Q: The target is a RidA family protein from Dikarya, with this sequence: MPEYTLTHDAPAPLPGIAVKAGGFLYTSGSVGMRPDGTMVSGTVQDRTRQVLANLRAVVEASGYTLGHTVKATCYLSDLERDFEAFNDVWKEVMPNPKPARTCIGVARLPAGGTDVEIELVLYKD

The starting antibody Fv, with its heavy (HC) and light (LC) chains each numbered sequentially, is: VH: QVQLVQSGAEVKKPGASVKVSCKASGYTFTNRRIHWVRQAPGQGLEWMGYIAIRDSATKYNEKFRGKATMTSDTSASTAYMELSSLRSDDTAVYYCARAGSGPTFLAYWGQGTTVTVSS VL: DIVMTQSPSTLSASVGDRVTITCKASQDVDGDLAWYQQKPGKAPKLLISDASTLQSGVPSRFSGSGSGTEFTLTISSLQPDDFATYFCQQDLAVPKTFGQGTKLEIK

Folding the sequences together gives this model.
Amino acid sequence: MPEYTLTHDAPAPLPGIAVKAGGFLYTSGSVGMRPDGTMVSGTVQDRTRQVLANLRAVVEASGYTLGHTVKATCYLSDLERDFEAFNDVWKEVMPNPKPARTCIGVARLPAGGTDVEIELVLYKD
Amino acid sequence: QVQLVQSGAEVKKPGASVKVSCKASGYTFTNRRIHWVRQAPGQGLEWMGYIAIRDSATKYNEKFRGKATMTSDTSASTAYMELSSLRSDDTAVYYCARAGSGPTFLAYWGQGTTVTVSS
Amino acid sequence: DIVMTQSPSTLSASVGDRVTITCKASQDVDGDLAWYQQKPGKAPKLLISDASTLQSGVPSRFSGSGSGTEFTLTISSLQPDDFATYFCQQDLAVPKTFGQGTKLEIK
């Protein structure tokens, strides 16, 4: 029987962003915002690195690693322009084996219209 | 339809330079990187690097840093690669290429430009 | 750099044969591997992406498999059009690297 456990053990800049149920961990979408609440300036690569660092902190606070990721959903505000650059960082940061992934273009993202957001589903026994 | 059309064959002496062009059509030129790949006679393929057209940012395979210079002209939808201080072992076919719309692997290739360096 | 080693370097085969070409990576590249076909005087043609995804317009007799460090390209029944050189390529790490190539010749 699956057990539903809600966790709010995320680091302070990302409170209430992970839900644990039956060995799965579901994260909220994360953007390239530093723990102090400022958005990383510069390139989409810089913001993607920050997104993945934020997600790593959340999943580790919940007893998981990025290596437990089974599905990622990635949102880009300009998919055609940014997909290769996004993938460079994805390949650099995400451990093997890579999770199943969807990456789509969207009209607008939150936090003042940022360019990248990622959410993860993780699993371990 | 995506096309990459390269400049014609070049014969150069050692010490000279050469600039290969790659004219793109069938897509928004500023939205995609142009990659360059080398193939010496009878040899395999070597990735040389790319240029990101929108901001002219480049990434070079370290083997070719200082040898190759990648540039572009957005008004002409054309990418360029210049090889400096040519040596006989720079004799090769040089390709420009672009990744596919979904995968990052090189789906679209120019016809190749043969550069021959002979003393 | 990730070194990609193909075997064999040259393969002689007849029309109708089943052939297998192997590509080994010096470190784990997950499924980030492509196969290209190249005929003399022509640019490479992408056949397979992500280890096993057949590209549009590529005949179904081509297939790819593997993950991590070992990958194979299989042609189930050779046709005359298949005599060419084949390259694998990893795209996990920069620089992108290709195998040295496998030349498939008529026996």

A: Every structure and outcome discussed here is a computational prediction, and none comes from an experiment.

Q: The first step is HC N31K, in CDR-H1. What does the asparagine touch, and how does lysine compare?

A: HC N31 rests against target E80. With lysine, predicted binding is improved, and this variant becomes the parent, the design that the next mutation is made on. HC K31 keeps the E80 contact, lies along target R81 and forms a salt bridge with target D78. Elsewhere, HC A99 meets target E84, while LC D32 loses its salt bridge to target K91. A long, positive side chain probably suits the acidic pair of D78 and E80.

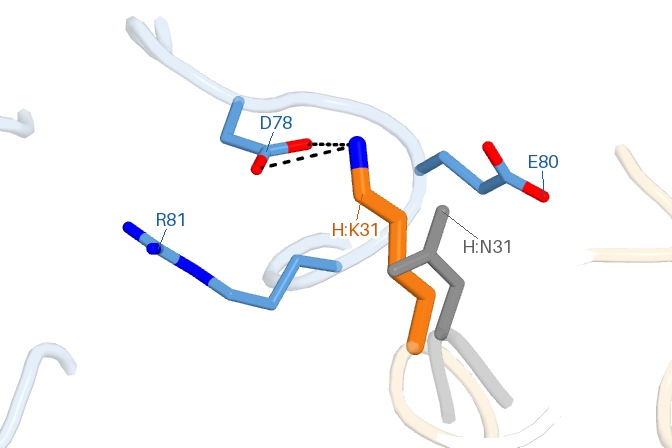
HC N31K beside target D78, E80 and R81, with the old side chain in gray, the new one in orange and target residues in blue. Each close-up shows one of several predicted models, with close polar atoms joined by dashes; the text follows the consensus of the predictions, so the two can differ.

Q: What about HC R33F, in the same loop?

A: HC R33 lies against target E84 and makes a salt bridge with target D88. Phenylalanine underperforms badly in silico, so the arginine stays. The complex cannot be modelled reliably, which leaves no new contacts to describe. Removing a positive charge from between two acidic residues is a plausible cause.

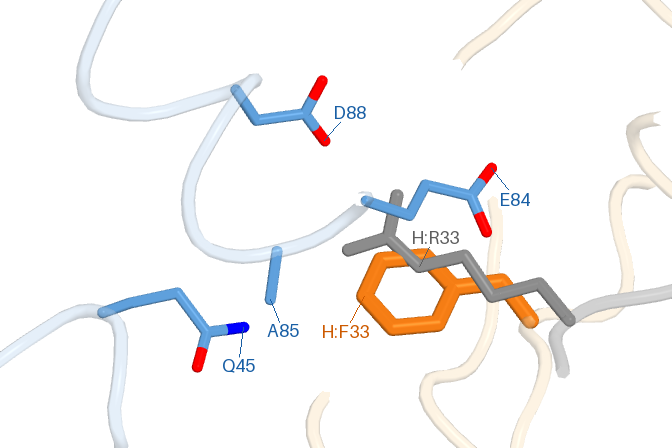
HC R33F with target Q45, E84, A85 and D88.

Q: How does HC K31Q fare?

A: The parent's lysine pairs with target D78 and touches target E80 and R81. Glutamine is strongly disfavored by the calculation and is dropped. No dependable binding arrangement emerges for it. Glutamine is fairly long and polar but neutral, which suggests that the charge of lysine matters more than its reach.

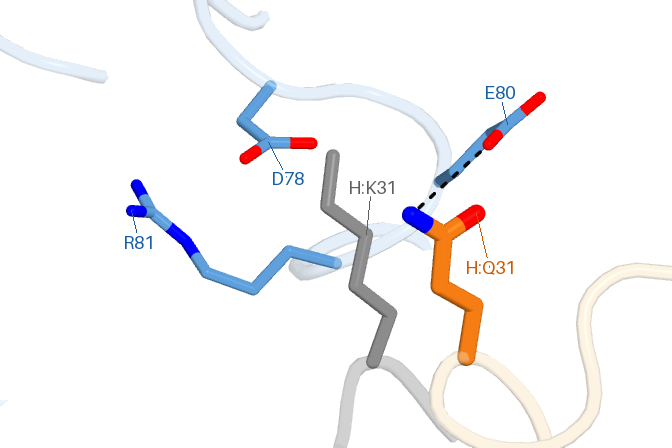
HC K31Q with target D78, E80 and R81.

Q: On the light chain, what does LC G31T do?

A: This CDR-L1 glycine has no consistent contact with the target. Threonine outperforms it in silico and is carried forward. LC T31 makes no lasting contact either, but nearby LC D28 gains a hydrogen bond to target N96. The benefit may be indirect, with a branched residue restricting a loop that glycine leaves flexible.

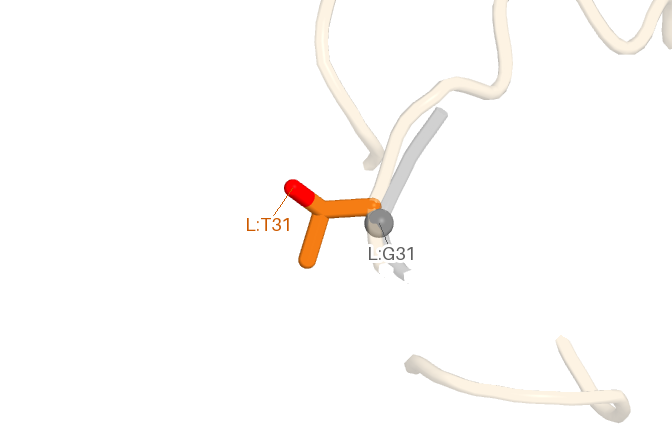
LC G31T, with no target residue near enough to draw.

Q: And LC D91N, in CDR-L3?

A: LC D91 holds target K91 through both a salt bridge and a backbone hydrogen bond. Predicted binding is sharply reduced, and the parent stands. Asparagine keeps the backbone bond but loses the salt bridge, and LC D30 slips away from target N96. Since the two side chains are almost the same shape, the missing negative charge is the likely reason.

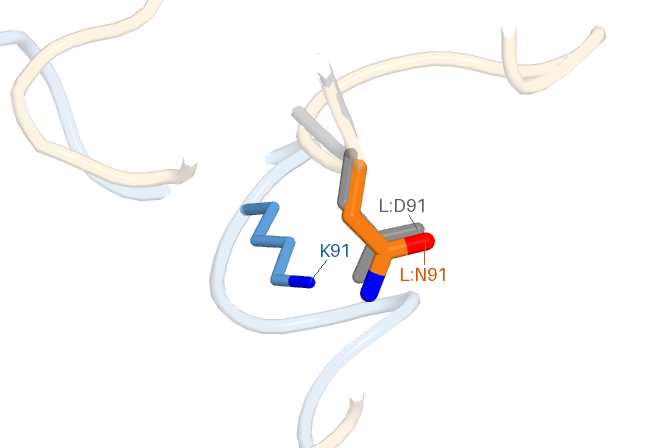
LC D91N with target K91.

Q: What happens with HC S56G, in CDR-H2?

A: The serine has no regular partner on the target. Predicted binding is essentially unchanged, and the mutation is not kept. Glycine finds no partner either, so the position seems to contribute little to the interface.

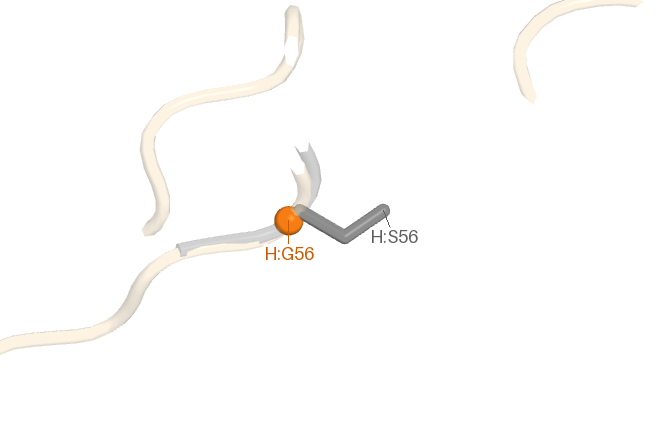
HC S56G, with no target residue close enough to show.

Q: Back in CDR-L1, how is LC D30R received?

A: LC D30 sits against target N96 and K98 and hydrogen bonds to the K98 backbone. The calculation heavily disfavors arginine, so the aspartate remains. The antibody's placement becomes too uncertain to read contacts from. A bulky positive side chain may be hard to accommodate so near target K98.

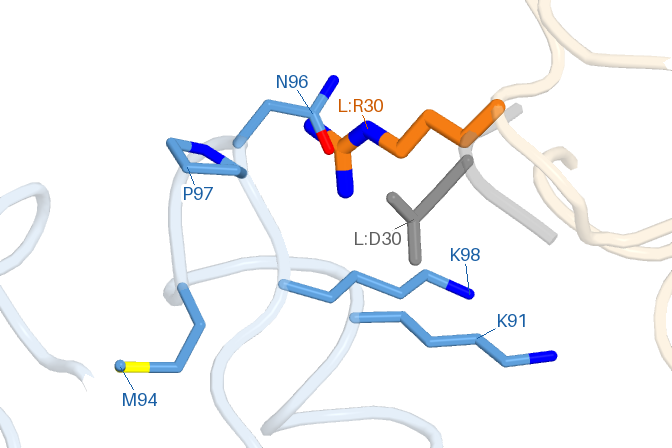
LC D30R with target K91, M94, N96, P97 and K98.

Q: What does LC D28S change?

A: In the parent, LC D28 nestles against target N96 and hydrogen bonds to it, including through the backbone. Serine underperforms by a wide margin in silico and is set aside. It has no stable hold on the target, and LC D30 also stops resting against target K98. The shorter, neutral side chain probably fails to anchor this part of CDR-L1 to the target loop.

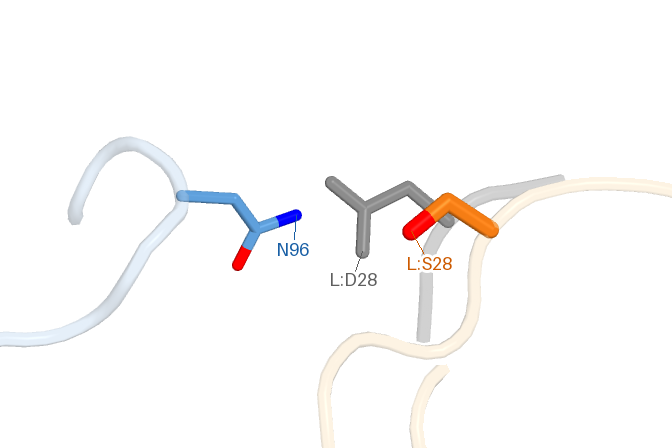
LC D28S with target N96.

Q: What is the effect of HC R54H, in CDR-H2?

A: HC R54 leans on target R81, which puts two positive charges close together. Histidine is favored by the calculation and joins the parent. It still touches R81, but being mostly neutral, it presumably keeps the contact without the repulsion.

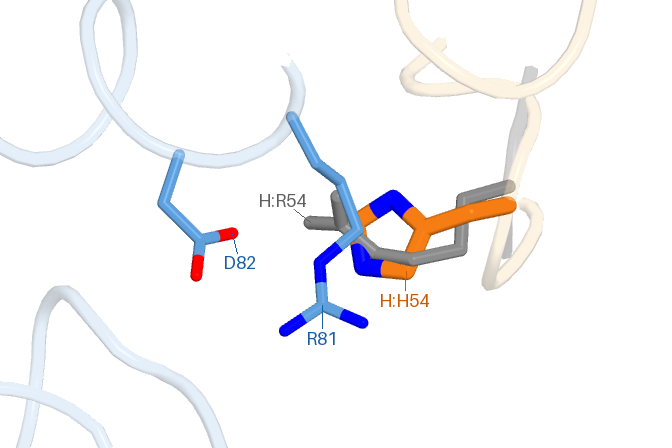
HC R54H with target R81 and D82.

Q: How does LC V29T compare with that parent?

A: This CDR-L1 valine only grazes target N96. The two designs come out about level in silico, so valine is retained. Threonine has no persistent target contact. LC D28 loses its backbone hydrogen bond to N96, while HC T104 picks up a contact with target E84, and these small shifts may offset each other.

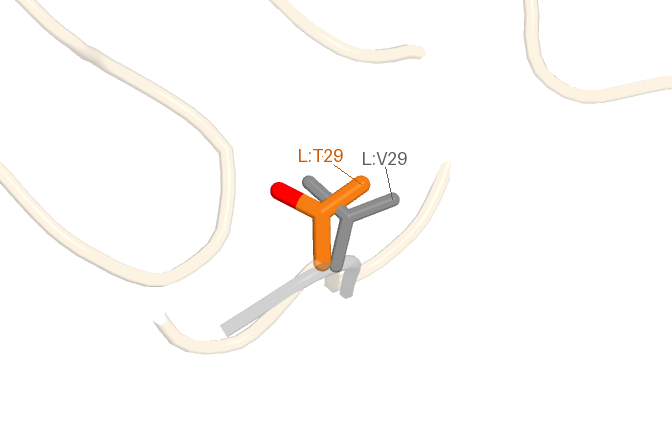
LC V29T, with no target residue within drawing distance.

Q: HC Y50A removes an aromatic ring from CDR-H2. What follows?

A: The tyrosine makes only glancing contact with target Q45 and D88. Predicted binding stays about the same, and the parent keeps its tyrosine. Alanine does not engage the target, which suggests that the ring, for all its size, adds little at this interface.

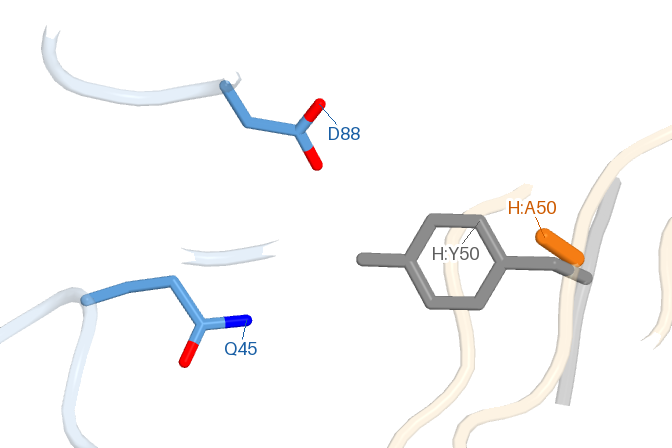
HC Y50A with target Q45 and D88.

Q: What about LC L92N, in CDR-L3?

A: The leucine lies against target K91. The calculation has no real preference, so leucine stays. Asparagine brushes target K91, N96 and K98. The hydrophobic contact with K91 therefore looks dispensable, unlike the charge on neighboring LC D91.

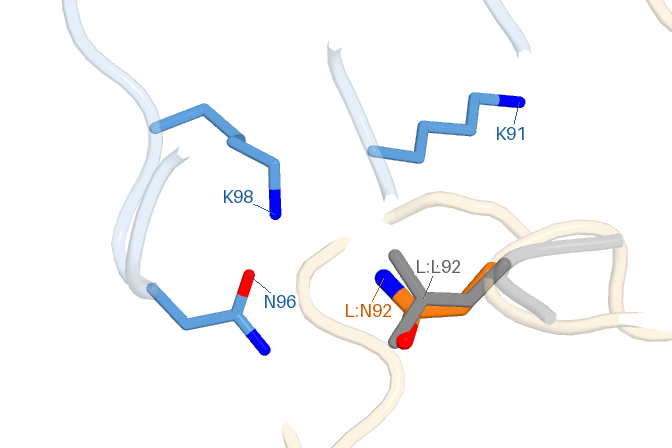
LC L92N with target K91, N96 and K98.

Q: How does the step to LC D30T turn out?

A: In the current parent, LC D30 rests on target N96. Predicted binding is reduced, and threonine is not adopted. It still touches N96, but LC D28 loses its whole grip on that residue, hydrogen bonds included. Branching close to the backbone at position 30 may shift the loop and pull LC D28 away.

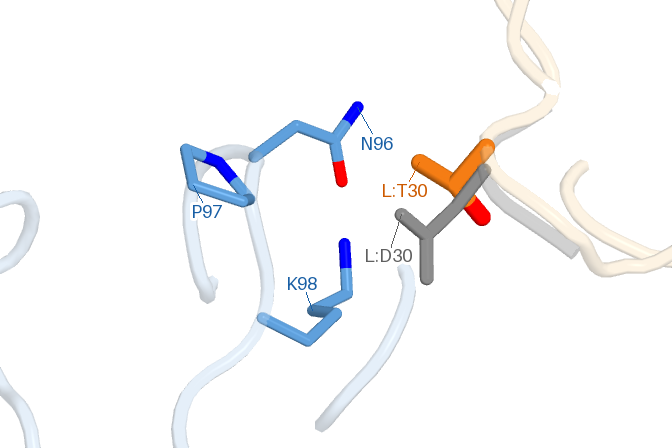
LC D30T with target N96, P97 and K98.

Q: And HC H54W?

A: HC H54 sits against target R81. Tryptophan performs much like histidine in silico, leaving the parent as it is. The larger ring makes the same contact with no evident gain. That fits the idea that the advantage over arginine comes from removing a positive charge, with ring size mattering little.

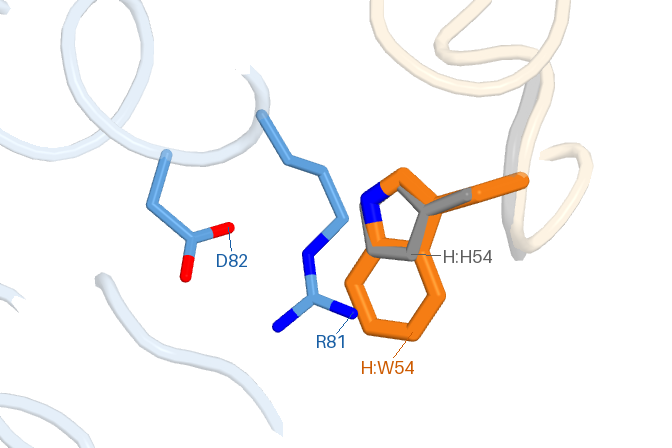
HC H54W with target R81 and D82.

Q: In CDR-H3, what does HC P103I do?

A: The proline contacts target E84. Isoleucine outperforms it in silico and becomes part of the parent. The new side chain only skims target F83, so the contacts do not explain the gain. Replacing proline might let the loop settle differently, but that is conjecture.

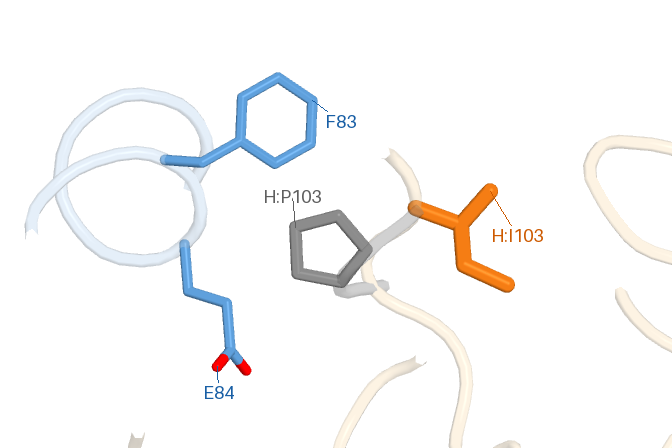
HC P103I with target F83 and E84.

Q: What comes of HC R33W?

A: The arginine now lies across target E84 and A85 and still forms its salt bridge with target D88. Predicted binding is greatly reduced, so arginine is kept. Tryptophan touches the same residues but cannot pair charges with D88, and a new salt bridge from LC K96 to D88 evidently does not make up the loss. Together with the phenylalanine result, this points to a need for positive charge at HC position 33 that aromatic bulk cannot meet.

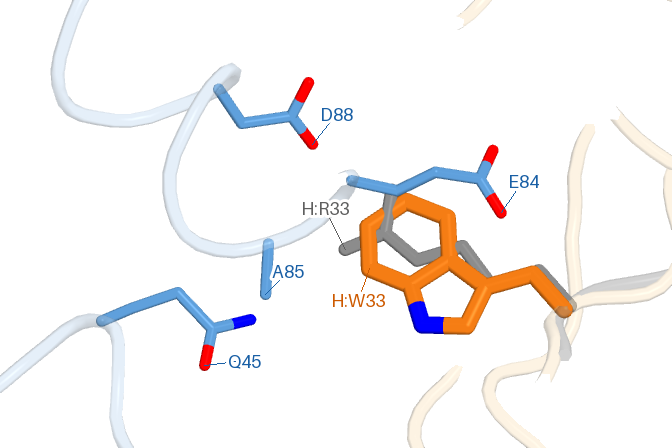
HC R33W with target Q45, E84, A85 and D88.

Q: How does LC D30G fare?

A: In this parent, LC D30 touches target N96 and K98 and hydrogen bonds to the K98 backbone. Predicted binding is about unchanged, and the aspartate stays. Glycine makes only faint contact with N96, and LC D28 loses a hydrogen bond to that residue. The negative charge at position 30 thus seems unnecessary here, and arginine and threonine probably suffer more from what they introduce than from what they remove.

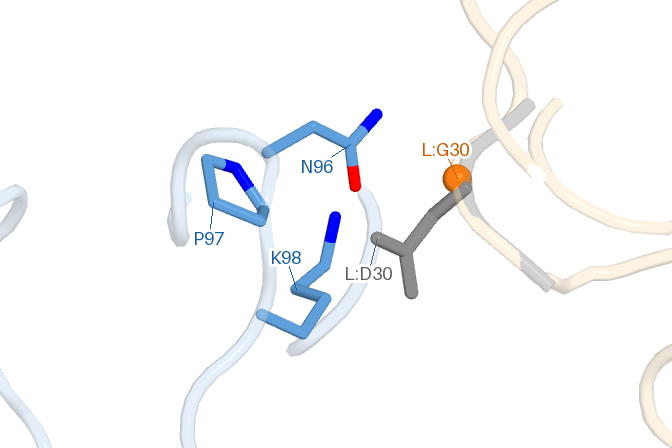
LC D30G with target N96, P97 and K98.

Q: Which design comes out best overall?

A: It is the one combining HC N31K, HC R54H, HC P103I and LC G31T. It far outperforms the starting antibody in silico, and its interface is predicted with confidence. Its sequence is: VH: QVQLVQSGAEVKKPGASVKVSCKASGYTFTKRRIHWVRQAPGQGLEWMGYIAIHDSATKYNEKFRGKATMTSDTSASTAYMELSSLRSDDTAVYYCARAGSGITFLAYWGQGTTVTVSS VL: DIVMTQSPSTLSASVGDRVTITCKASQDVDTDLAWYQQKPGKAPKLLISDASTLQSGVPSRFSGSGSGTEFTLTISSLQPDDFATYFCQQDLAVPKTFGQGTKLEIK

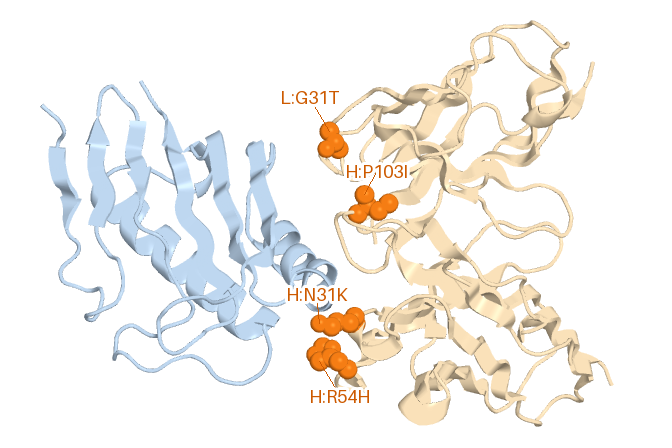
The whole final complex, with the target in pale blue, the binder in pale orange and the side chains that differ from the start as orange spheres.

Q: What does this target want from a binder, then?

A: The predictions favor matching charges along the target's mostly helical stretch from D78 to K91. Its acidic residues are met by positive side chains from CDR-H1: in the best design, HC K31 pairs with target D78, HC R32 with target E80 and HC R33 with target D88, while HC H35 hydrogen bonds to target E84. Target K91 calls for the opposite charge, supplied by LC D91 and LC D32, with a hydrogen bond from HC T104. Of these binder residues, HC K31, HC R33 and LC D91 are backed by direct substitutions, and the others rest on modelled contacts alone.

Opposite target R81, the calculation prefers histidine or tryptophan to arginine at HC position 54. At the target loop from N96 to K98, it favors aspartate at LC position 28, aspartate or glycine at LC position 30 and threonine at LC position 31. That threonine and HC I103 both improve predicted binding with little direct contact, so residues bordering the interface deserve attention too. HC positions 50 and 56 and LC positions 29 and 92 tolerate the one substitution tried at each.

The predictions argue against trading the salt bridges of HC K31, HC R33 or LC D91 for neutral side chains, however similar or large. They also disfavor arginine facing target R81, serine in place of LC D28, and arginine or threonine at LC position 30.